# Minibinder replacements at the interface with an ECF sigma factor

The target was an RNA polymerase sigma-70 factor of the ECF subfamily, from Micromonosporaceae.

Target sequence: MPKPDLDHLATIAAAGDIGALNVLLVTVRPEVLRVCARLLPNREDAEEACQDTLLAVARGLPRFEGRSAFRTWMYRLAMNRARSAYRRSGPAGPTAGADGLADVADPRRVSVVATTRLDLIDALARLRPELAEAVALCDVLGLSYAEIAVLHHVPEGTVKSRIHQARRELRKLLTA

Starting binder sequence: MSEEEKEKIREAFLEILKERREAAEKGGEEARRRYVRALLDFIAFLKNPEPYEGFTKEDLEELP

A model of the two together, with the target as the first chain:
Amino acid sequence: MPKPDLDHLATIAAAGDIGALNVLLVTVRPEVLRVCARLLPNREDAEEACQDTLLAVARGLPRFEGRSAFRTWMYRLAMNRARSAYRRSGPAGPTAGADGLADVADPRRVSVVATTRLDLIDALARLRPELAEAVALCDVLGLSYAEIAVLHHVPEGTVKSRIHQARRELRKLLTA
Amino acid sequence: MSEEEKEKIREAFLEILKERREAAEKGGEEARRRYVRALLDFIAFLKNPEPYEGFTKEDLEELP
């Protein structure tokens, strides 16, 4: 099936067409849930933020002026709802960290040190791109040094060196 | 999701990553943040591609 034109559907729904609104919300729910799930550590919180976002879309749509694409506006609502849900959980609250591994005792992995996706983005953005790439593929995706070496077309020793340096720099940034 | 659709989405991510990596090497912290966001989205896709079903390159570029 071709992807529905969300901007057109949103325009019809904004004019008061209840059927169009229902179709819109059903169509976008999987996308909204994906955004919420990236920002929240467990399914229950992500589902709640997703529902809150769909309600916010329904309530805000009559005032959506089309200054941006509907998806962009919707994603901003989803981000706001997911961040609010995260704050209610508190620093000790998430039973799972970014990967559900809050109790894992490997201090070398960047995912154990970072508590949210936003913290991880901040930390990795301070590294040179090749360091951020190597450590993210290793510590977040779980690739071996050999697999990363093939992907980047560099010797495995280069990958080891990049990851070692990245972890050292990240540890320094997150303890300062 | 079909292997063909996975490959299309993978190619779209790789294009985005190439463009943003070039910007990140020349730009400041905001360019690096945009690159890292795309990198982490790509990693999430590799771990579980199903949530990305139906996304075009333009959709991927607009992810927060």
């Amino acid at each position: 099936m071709p992807k529905p034109d969300l901007d057109h559907l949103a325009t019809i729904a904004a004019a008061g067409d209840i059927g169009a609104l229902n179709v819109l919300l059903v169509t976008v729910r999987p996308e909204v849930l994906r955004v919420c799930a990236r920002l929240l550590p467990n399914r229950e919180d992500a589902e709640e933020a997703c529902q809150d976002t769909l309600l916010a879309v329904a309530r805000g749509l009559p005032r959506f002026e089309g200054r941006s694409a509907f998806r962009t506006w919707m994603y901003r609502l989803a981000m706001n709802r997911a961040r609010s849900a995260y704050r209610r959980s508190g620093p000790a609250g998430p039973t799972a960290g970014a990967d559900g591994l809050a109790d894992v005792a490997d201090p070398r992995r960047v995912s154990v040190v970072a508590t949210t996706r936003l913290d991880l983005i901040d930390a990795l953005a301070r590294l040179r791109p090749e360091l951020a790439e190597a450590v993210a593929l290793c510590d977040v995706l779980g690739l071996s040094y050999a697999e990363i070496a093939v992907l980047h077309h560099v010797p495995e020793g280069t990958v080891k060196s990049r990851i070692h340096q990245a972890r050292r720099e990240l540890r320094k940034l997150l303890t300062a | 999701m079909s292997e063909e659709e996975k490959e299309k989405i993978r190619e779209a991510f790789l294009e985005i990553l190439k463009e943003r990596r070039e910007a990140a090497e020349k730009g400041g912290e905001e360019a690096r943040r945009r690159y890292v966001r795309a990198l982490l989205d790509f990693i999430a896709f590799l771990k579980n591609p199903e949530p990305y079903e139906g996304f075009t390159k333009e959709d991927l570029e607009e992810l927060p």

All structures and outcomes described here were computed, and no affinity was measured.

## Contacts around the target's Pro129 and Glu133

Trial 1 introduced R21L and Y52H into the starting design, the initial baseline. Binder Arg21, in helix 1, had packed against target Pro129 and Glu133 and formed a salt bridge with the latter, while the binder's loop residue Tyr52 only grazed target Arg38. Predicted affinity declined. The variant had no reliable pose. Leucine cannot form a salt bridge, which may have mattered, but the two effects could not be separated.

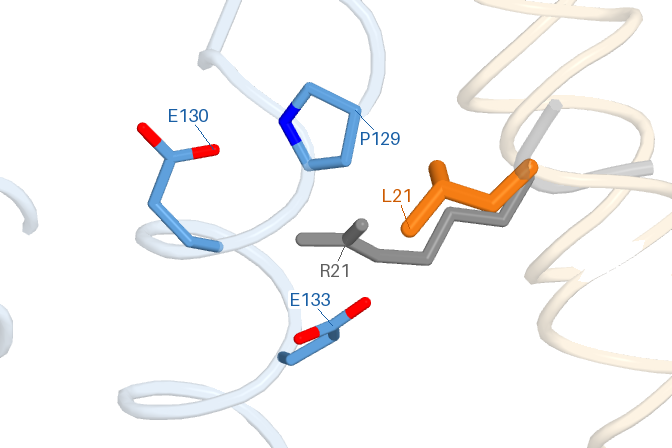
R21L overlaid on the earlier pose near target Pro129, Glu130 and Glu133, with the old side chain gray, the new one orange and target residues blue. Throughout, dashed lines are the polar contacts of just the one model drawn; a bond that most other predictions lack is treated as absent in the text.

Trial 2 made the replacement Y35F in helix 2, where the tyrosine had rested on target Pro129 and Glu133 and hydrogen-bonded to Glu133. The variant was predicted to bind far better and became the baseline. Phe35 kept the packing without the hydrogen bond. Binder Ala24 gained contact with target Pro129, and binder Leu39 with target Ala136, although binder Arg21 and Leu40 each lost some packing. The hydroxyl may have cost more to bury than its bond returned.

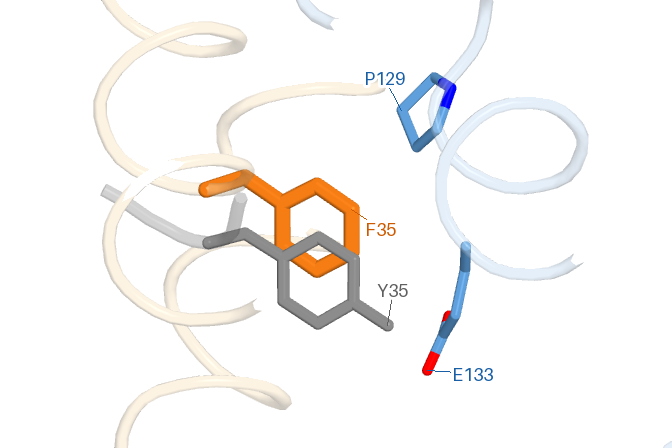
Y35F beside target Pro129 and Glu133.

## The binder's loops, helix 3 and other surface positions

Trial 3 tested P51D at a loop proline that had brushed target Arg34. The predicted result was a setback. Binder Asp51 formed a salt bridge with that arginine, but an exposed ion pair often contributes little, and it may not have compensated for losing proline's restraint on the loop.

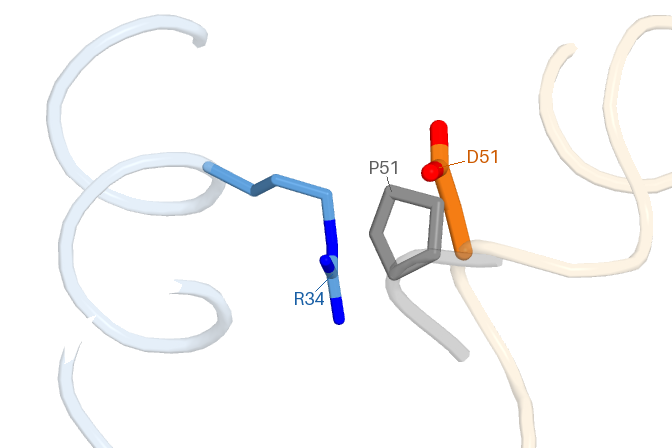
P51D beside target Arg34.

Trial 4 placed P64W at the binder's C terminus, where the proline had packed against target Met79 and made a backbone hydrogen bond to target Arg117. This binder fell far short of the baseline in predicted binding. No dependable pose emerged, possibly because tryptophan was too bulky for the space the compact proline had occupied.

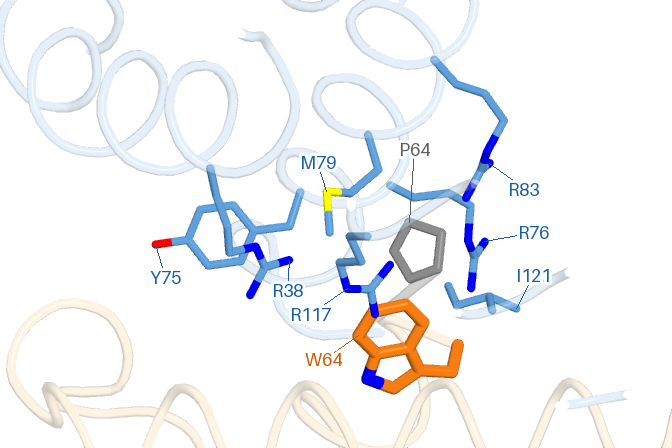
P64W overlaid on the earlier pose among target Arg38, Tyr75, Met79 and Arg117.

Trial 5 combined D41N in helix 2 with F55L in a loop. Binder Asp41 had formed salt bridges with target Arg38 and Arg117, and binder Phe55 had lain against target Arg71 and Tyr75. Carrying both, the design was predicted to be a stronger binder, and it became the baseline. Asn41 only skimmed target Arg117, and Leu55 had no stable target contact. These losses did not explain the gain, and neither replacement could be credited alone.

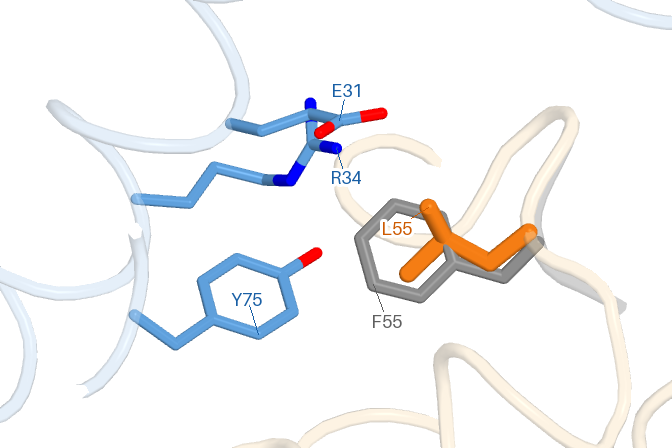
F55L near target Glu31, Arg34 and Tyr75, with the old binder overlaid on the new pose.

Trial 6 examined D59H in helix 3, at an aspartate with no persistent target contact in this baseline. The model indicated a weaker interface. The pose shifted, with binder His59 against target Met1 and new hydrogen bonds from binder Asn41, Asn48 and Glu50 to target Asn22, Asp17 and His8, respectively. This arrangement, involving the target's N-terminal region, was apparently a poorer fit despite the added bonds.

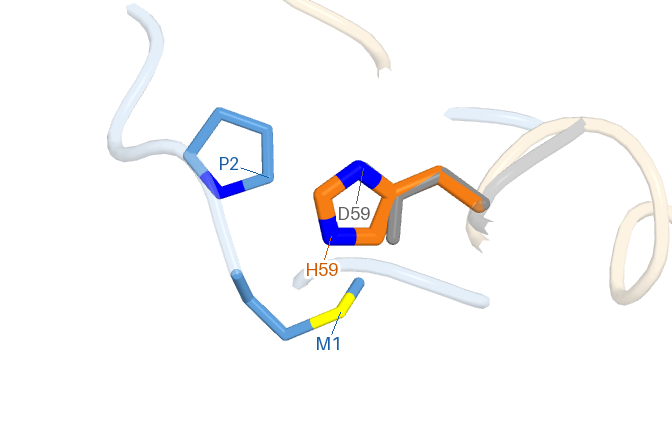
D59H near target Met1 and Pro2, with the old binder overlaid on the new pose.

Trial 7 made A24L in helix 1, where the alanine had packed against target Pro129. Predicted affinity fell sharply. The complex could not be modelled with confidence. A methyl group already reached the proline, so leucine probably crowded the contact and held the surfaces apart.

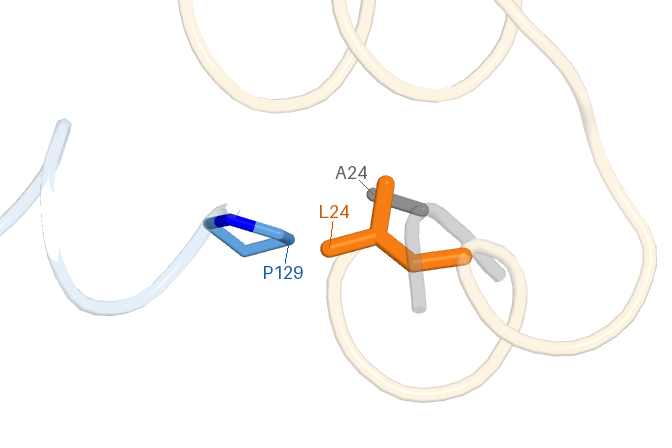
A24L overlaid on the earlier pose beside target Pro129.

Trial 8 tested E58A in helix 3, at a glutamate that made no lasting contact with the target. The variant was expected to bind less well than the baseline. Ala58 made no stable contact either, yet the pose shifted. The contacts offered no explanation for the decline.

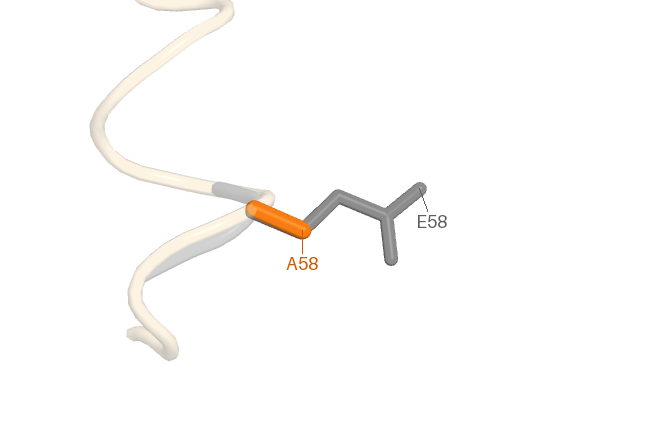
E58A with the old binder overlaid on the new pose and no target residue close enough to draw.

## The helix 2 face and its flanking positions

Trial 9 introduced I43L in helix 2, where the isoleucine had packed against target Ala136, Leu137, Val140 and Leu141. In the prediction, this was a step backward. Leu43 retained the other contacts but lost target Leu137, while binder Arg21 regained packing on target Glu133. Since the two side chains are isomers, this hydrophobic patch appeared sensitive to where the chain branches.

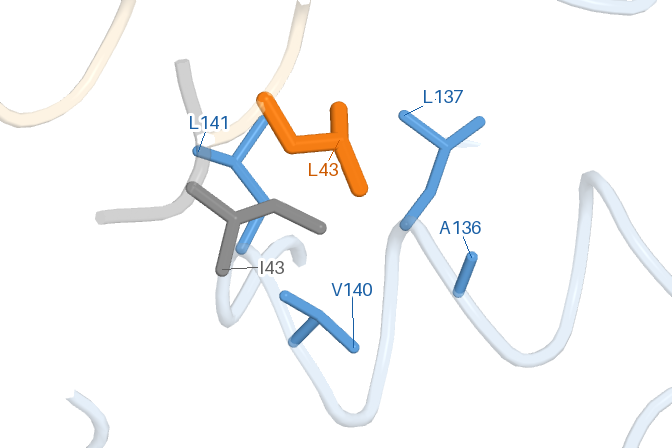
I43L against target Ala136, Leu137, Val140 and Leu141.

Trial 10 paired R32K with D59H. Binder Arg32, in helix 2, had packed against target Ala125 and hydrogen-bonded to its backbone, whereas binder Asp59 had no stable partner. This design greatly underperformed the baseline in predicted binding. Lys32 kept the packing but lost the hydrogen bond, and binder Arg33 lost contact with target Ala125. The pose again shifted toward the target's N-terminal region, with His59 just reaching target Met1. D59H alone had been less damaging, suggesting that losing the arginine's backbone bond added to the cost.

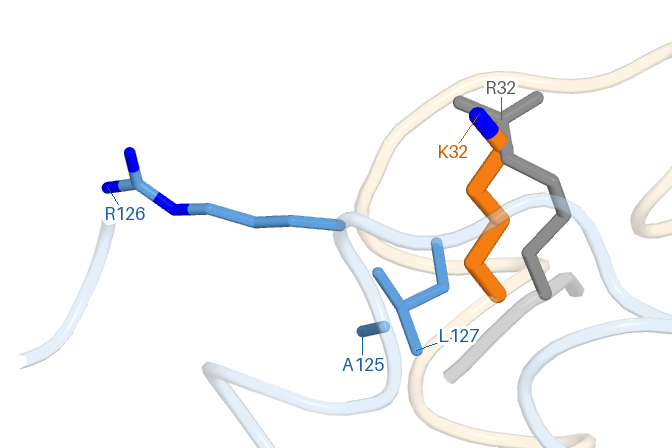
R32K near target Ala125, Arg126 and Leu127.

Trial 11 made L40Y in the middle of helix 2, where the leucine had rested on target Leu120. Carrying this replacement, the design was predicted to be a much weaker binder. Its placement on the target was uncertain. A rigid ring with a polar tip probably fitted poorly into a site suited to an aliphatic side chain.

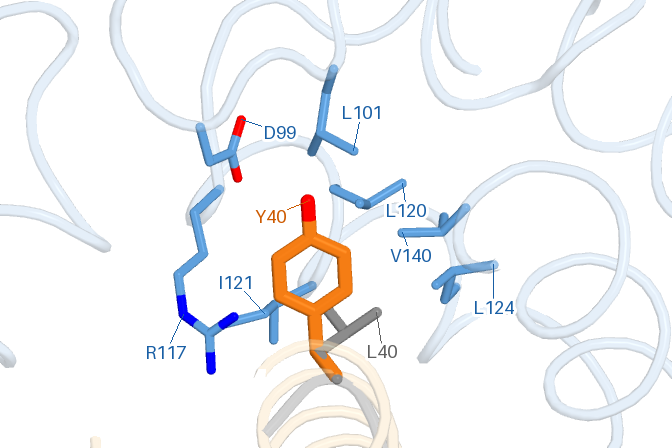
L40Y overlaid on the earlier pose near target Arg117, Leu120, Ile121 and Leu124.

Trial 12 tested L39Q at the adjacent binder leucine, which had packed against target Glu133 and Ala136. The modelled interface weakened greatly. No reliable pose was obtained. Glutamine likely put a polar amide where nonpolar packing was needed, since even a glutamate such as target Glu133 offers a hydrocarbon stem to pack against.

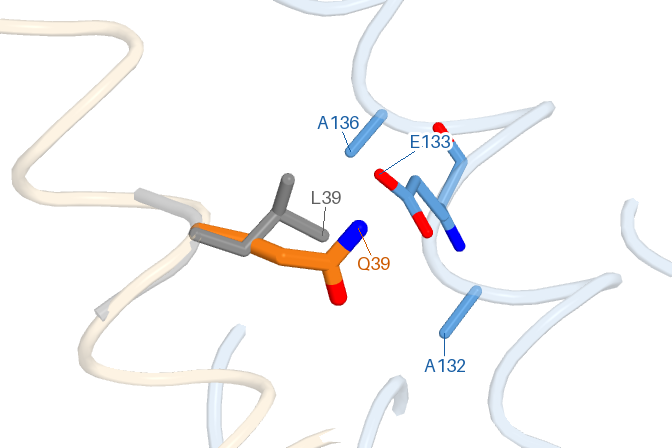
L39Q overlaid on the earlier pose near target Ala132, Glu133 and Ala136.

Trial 13 introduced R21K in helix 1, where the arginine had retained its salt bridge with target Glu133. Predicted affinity held about steady, and the baseline was unchanged. Lys21 preserved the salt bridge and also packed against target Pro129. Either long, positively charged side chain seemed to serve here, consistent with the decline when leucine was introduced alongside Y52H.

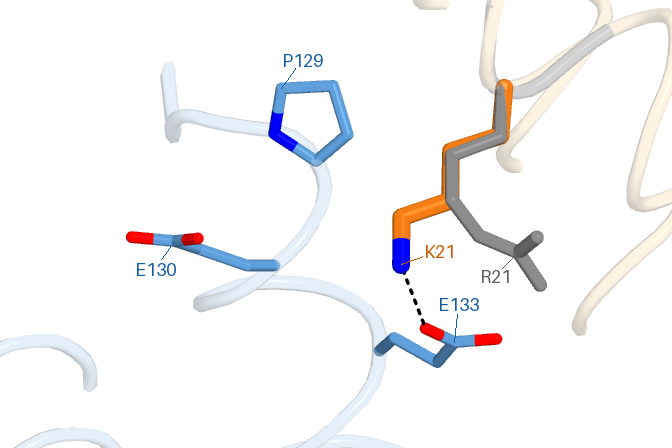
R21K near target Pro129, Glu130 and Glu133, with the old binder overlaid on the new pose.

Trial 14 made L40V at the binder leucine that contacted target Leu120. The variant was predicted to bind far worse. It yielded no trustworthy pose. Valine is shorter and less favorable in a helix, so it may have left the site underfilled. Together with the tyrosine result, this suggested a narrow requirement for size and shape.

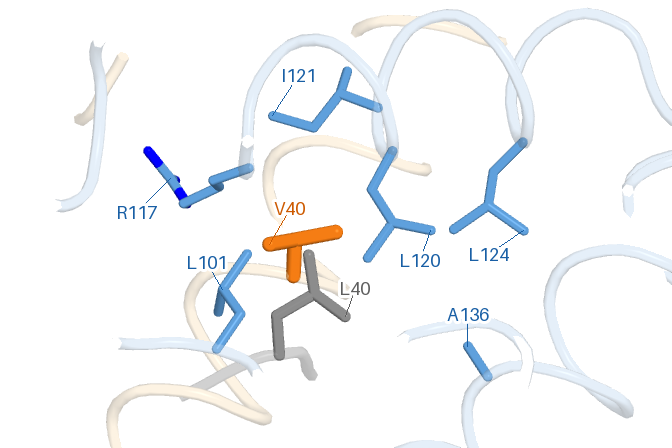
L40V near target Leu120, Ile121, Leu124 and Ala136.

Trial 15 tested N41E in helix 2, where the asparagine had only lightly touched target Arg117. The computed outcome was a large setback. Binder Glu41 formed a salt bridge with that arginine, but the pose shifted and binder Pro64 lost its backbone hydrogen bond to the same residue. The longer, charged side chain may have competed with the binder's C terminus for the arginine.

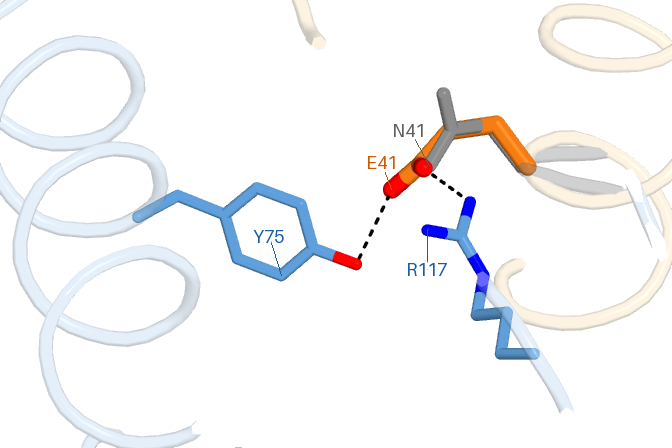
N41E near target Tyr75 and Arg117, with the old binder overlaid on the new pose.

Trial 16 combined R32Y and L63Q. Binder Arg32 had packed against target Ala125 and bonded to its backbone, while Leu63, in the binder's tail, had no consistent target contact. This binder lagged far behind the baseline in predicted binding. Its pose was unresolved. Loss of the arginine's hydrogen bond was a plausible cause, as with R32K, but a contribution from L63Q could not be excluded.

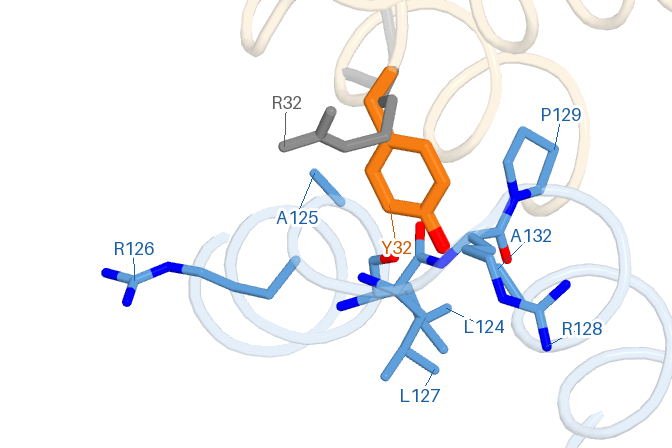
R32Y overlaid on the earlier pose near target Leu124, Ala125, Arg126 and Pro129.

## The C-terminal tail and helices 2 and 3

Trial 17 introduced L63Y at the same tail leucine, which had no stable partner on the target. With this replacement, the design was predicted to be a stronger binder, and it became the baseline. Tyr63 packed against target Val35, Arg38 and Tyr75. Binder Arg37 and Leu55 gained packing on target Met79 and Arg71, respectively, although binder Val36 lost target Ala125 and binder Arg33 came near the like-charged target Arg83. The broad aromatic ring probably anchored the tail on a surface that leucine had not engaged.

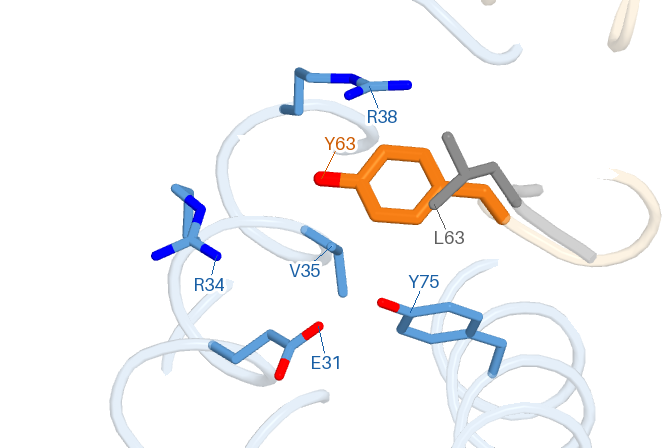
L63Y among target Arg34, Val35, Arg38 and Tyr75.

Trial 18 repeated L40Y on the new baseline, in which binder Leu40 packed against both Leu120 and Leu124 of the target. The model showed a much weaker interface. Again no pose was dependable, suggesting that the altered tail did not relieve tyrosine's poor fit at this site.

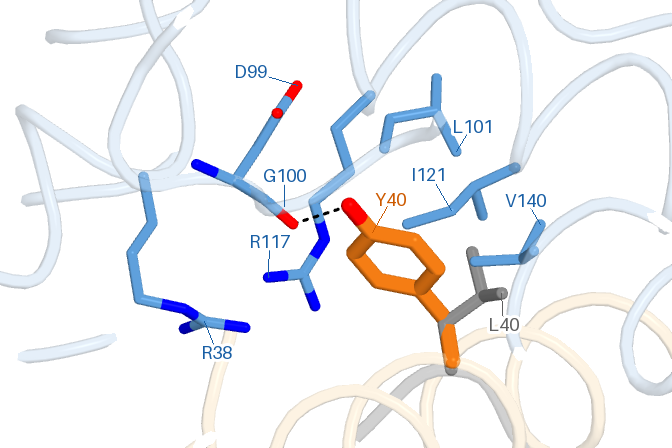
L40Y near target Arg117, Ile121 and Val140.

Trial 19 revisited D59H. Binder Asp59 now packed against target Arg71 and was hydrogen-bonded to target Thr72 through both side-chain and backbone atoms. Predicted affinity improved, and the variant became the baseline. His59 kept the packing on Arg71 but gave up the bonds to Thr72, while binder Glu58 gained hydrogen bonds to target Thr72 and the backbone of target Ala69. The contrast with the earlier D59H trials suggested a dependence on context: with Tyr63 holding the tail, helix 3 may have been positioned to accommodate histidine.

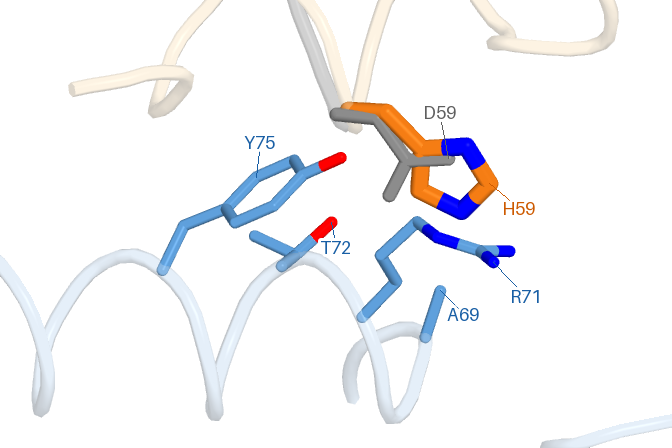
D59H near target Ala69, Arg71, Thr72 and Tyr75.

## Interface requirements

The best design carried Y35F, D41N, F55L, D59H and L63Y. It was predicted to bind far better than the starting design, and its interface was modelled with confidence.

Final binder sequence: MSEEEKEKIREAFLEILKERREAAEKGGEEARRRFVRALLNFIAFLKNPEPYEGLTKEHLEEYP

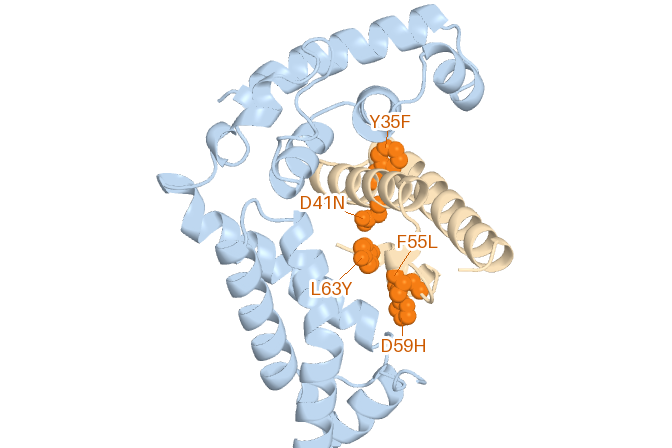
The whole final complex, with the target pale blue, the binder pale orange and side chains that differ from the start as orange spheres.

The predictions favored a closely fitted, nonpolar face on binder helix 2: Phe35 on target Pro129 and Glu133, Leu39 on Glu133 and Ala136, Leu40 on Leu120 and Leu124, and Ile43 on the patch formed by Ala136, Leu137, Val140 and Leu141. Binder Val36 and Leu46 extended this face but were not varied.

Around it, the predictions favored a small residue at binder position 24, arginine or lysine at 21 to pair with target Glu133, and probably arginine at 32 to reach the backbone of target Ala125. Neutral Asn41, which hydrogen-bonded to target Arg38 and Arg117 in the final model, was preferred to glutamate.

At the binder's C-terminal end, they favored aromatic Tyr63 and compact Pro64 against target Val35 and Tyr75, with Glu58 retained beside target Thr72. His59, against target Arg71, was favored only once Tyr63 was present.

The changes to avoid, according to the predictions, were added bulk at binder positions 24 and 64, a polar side chain at 39, and altered size or branching at 40 and 43. Acidic residues introduced at 41 and 51 were also disfavored, even though each formed a salt bridge with a target arginine.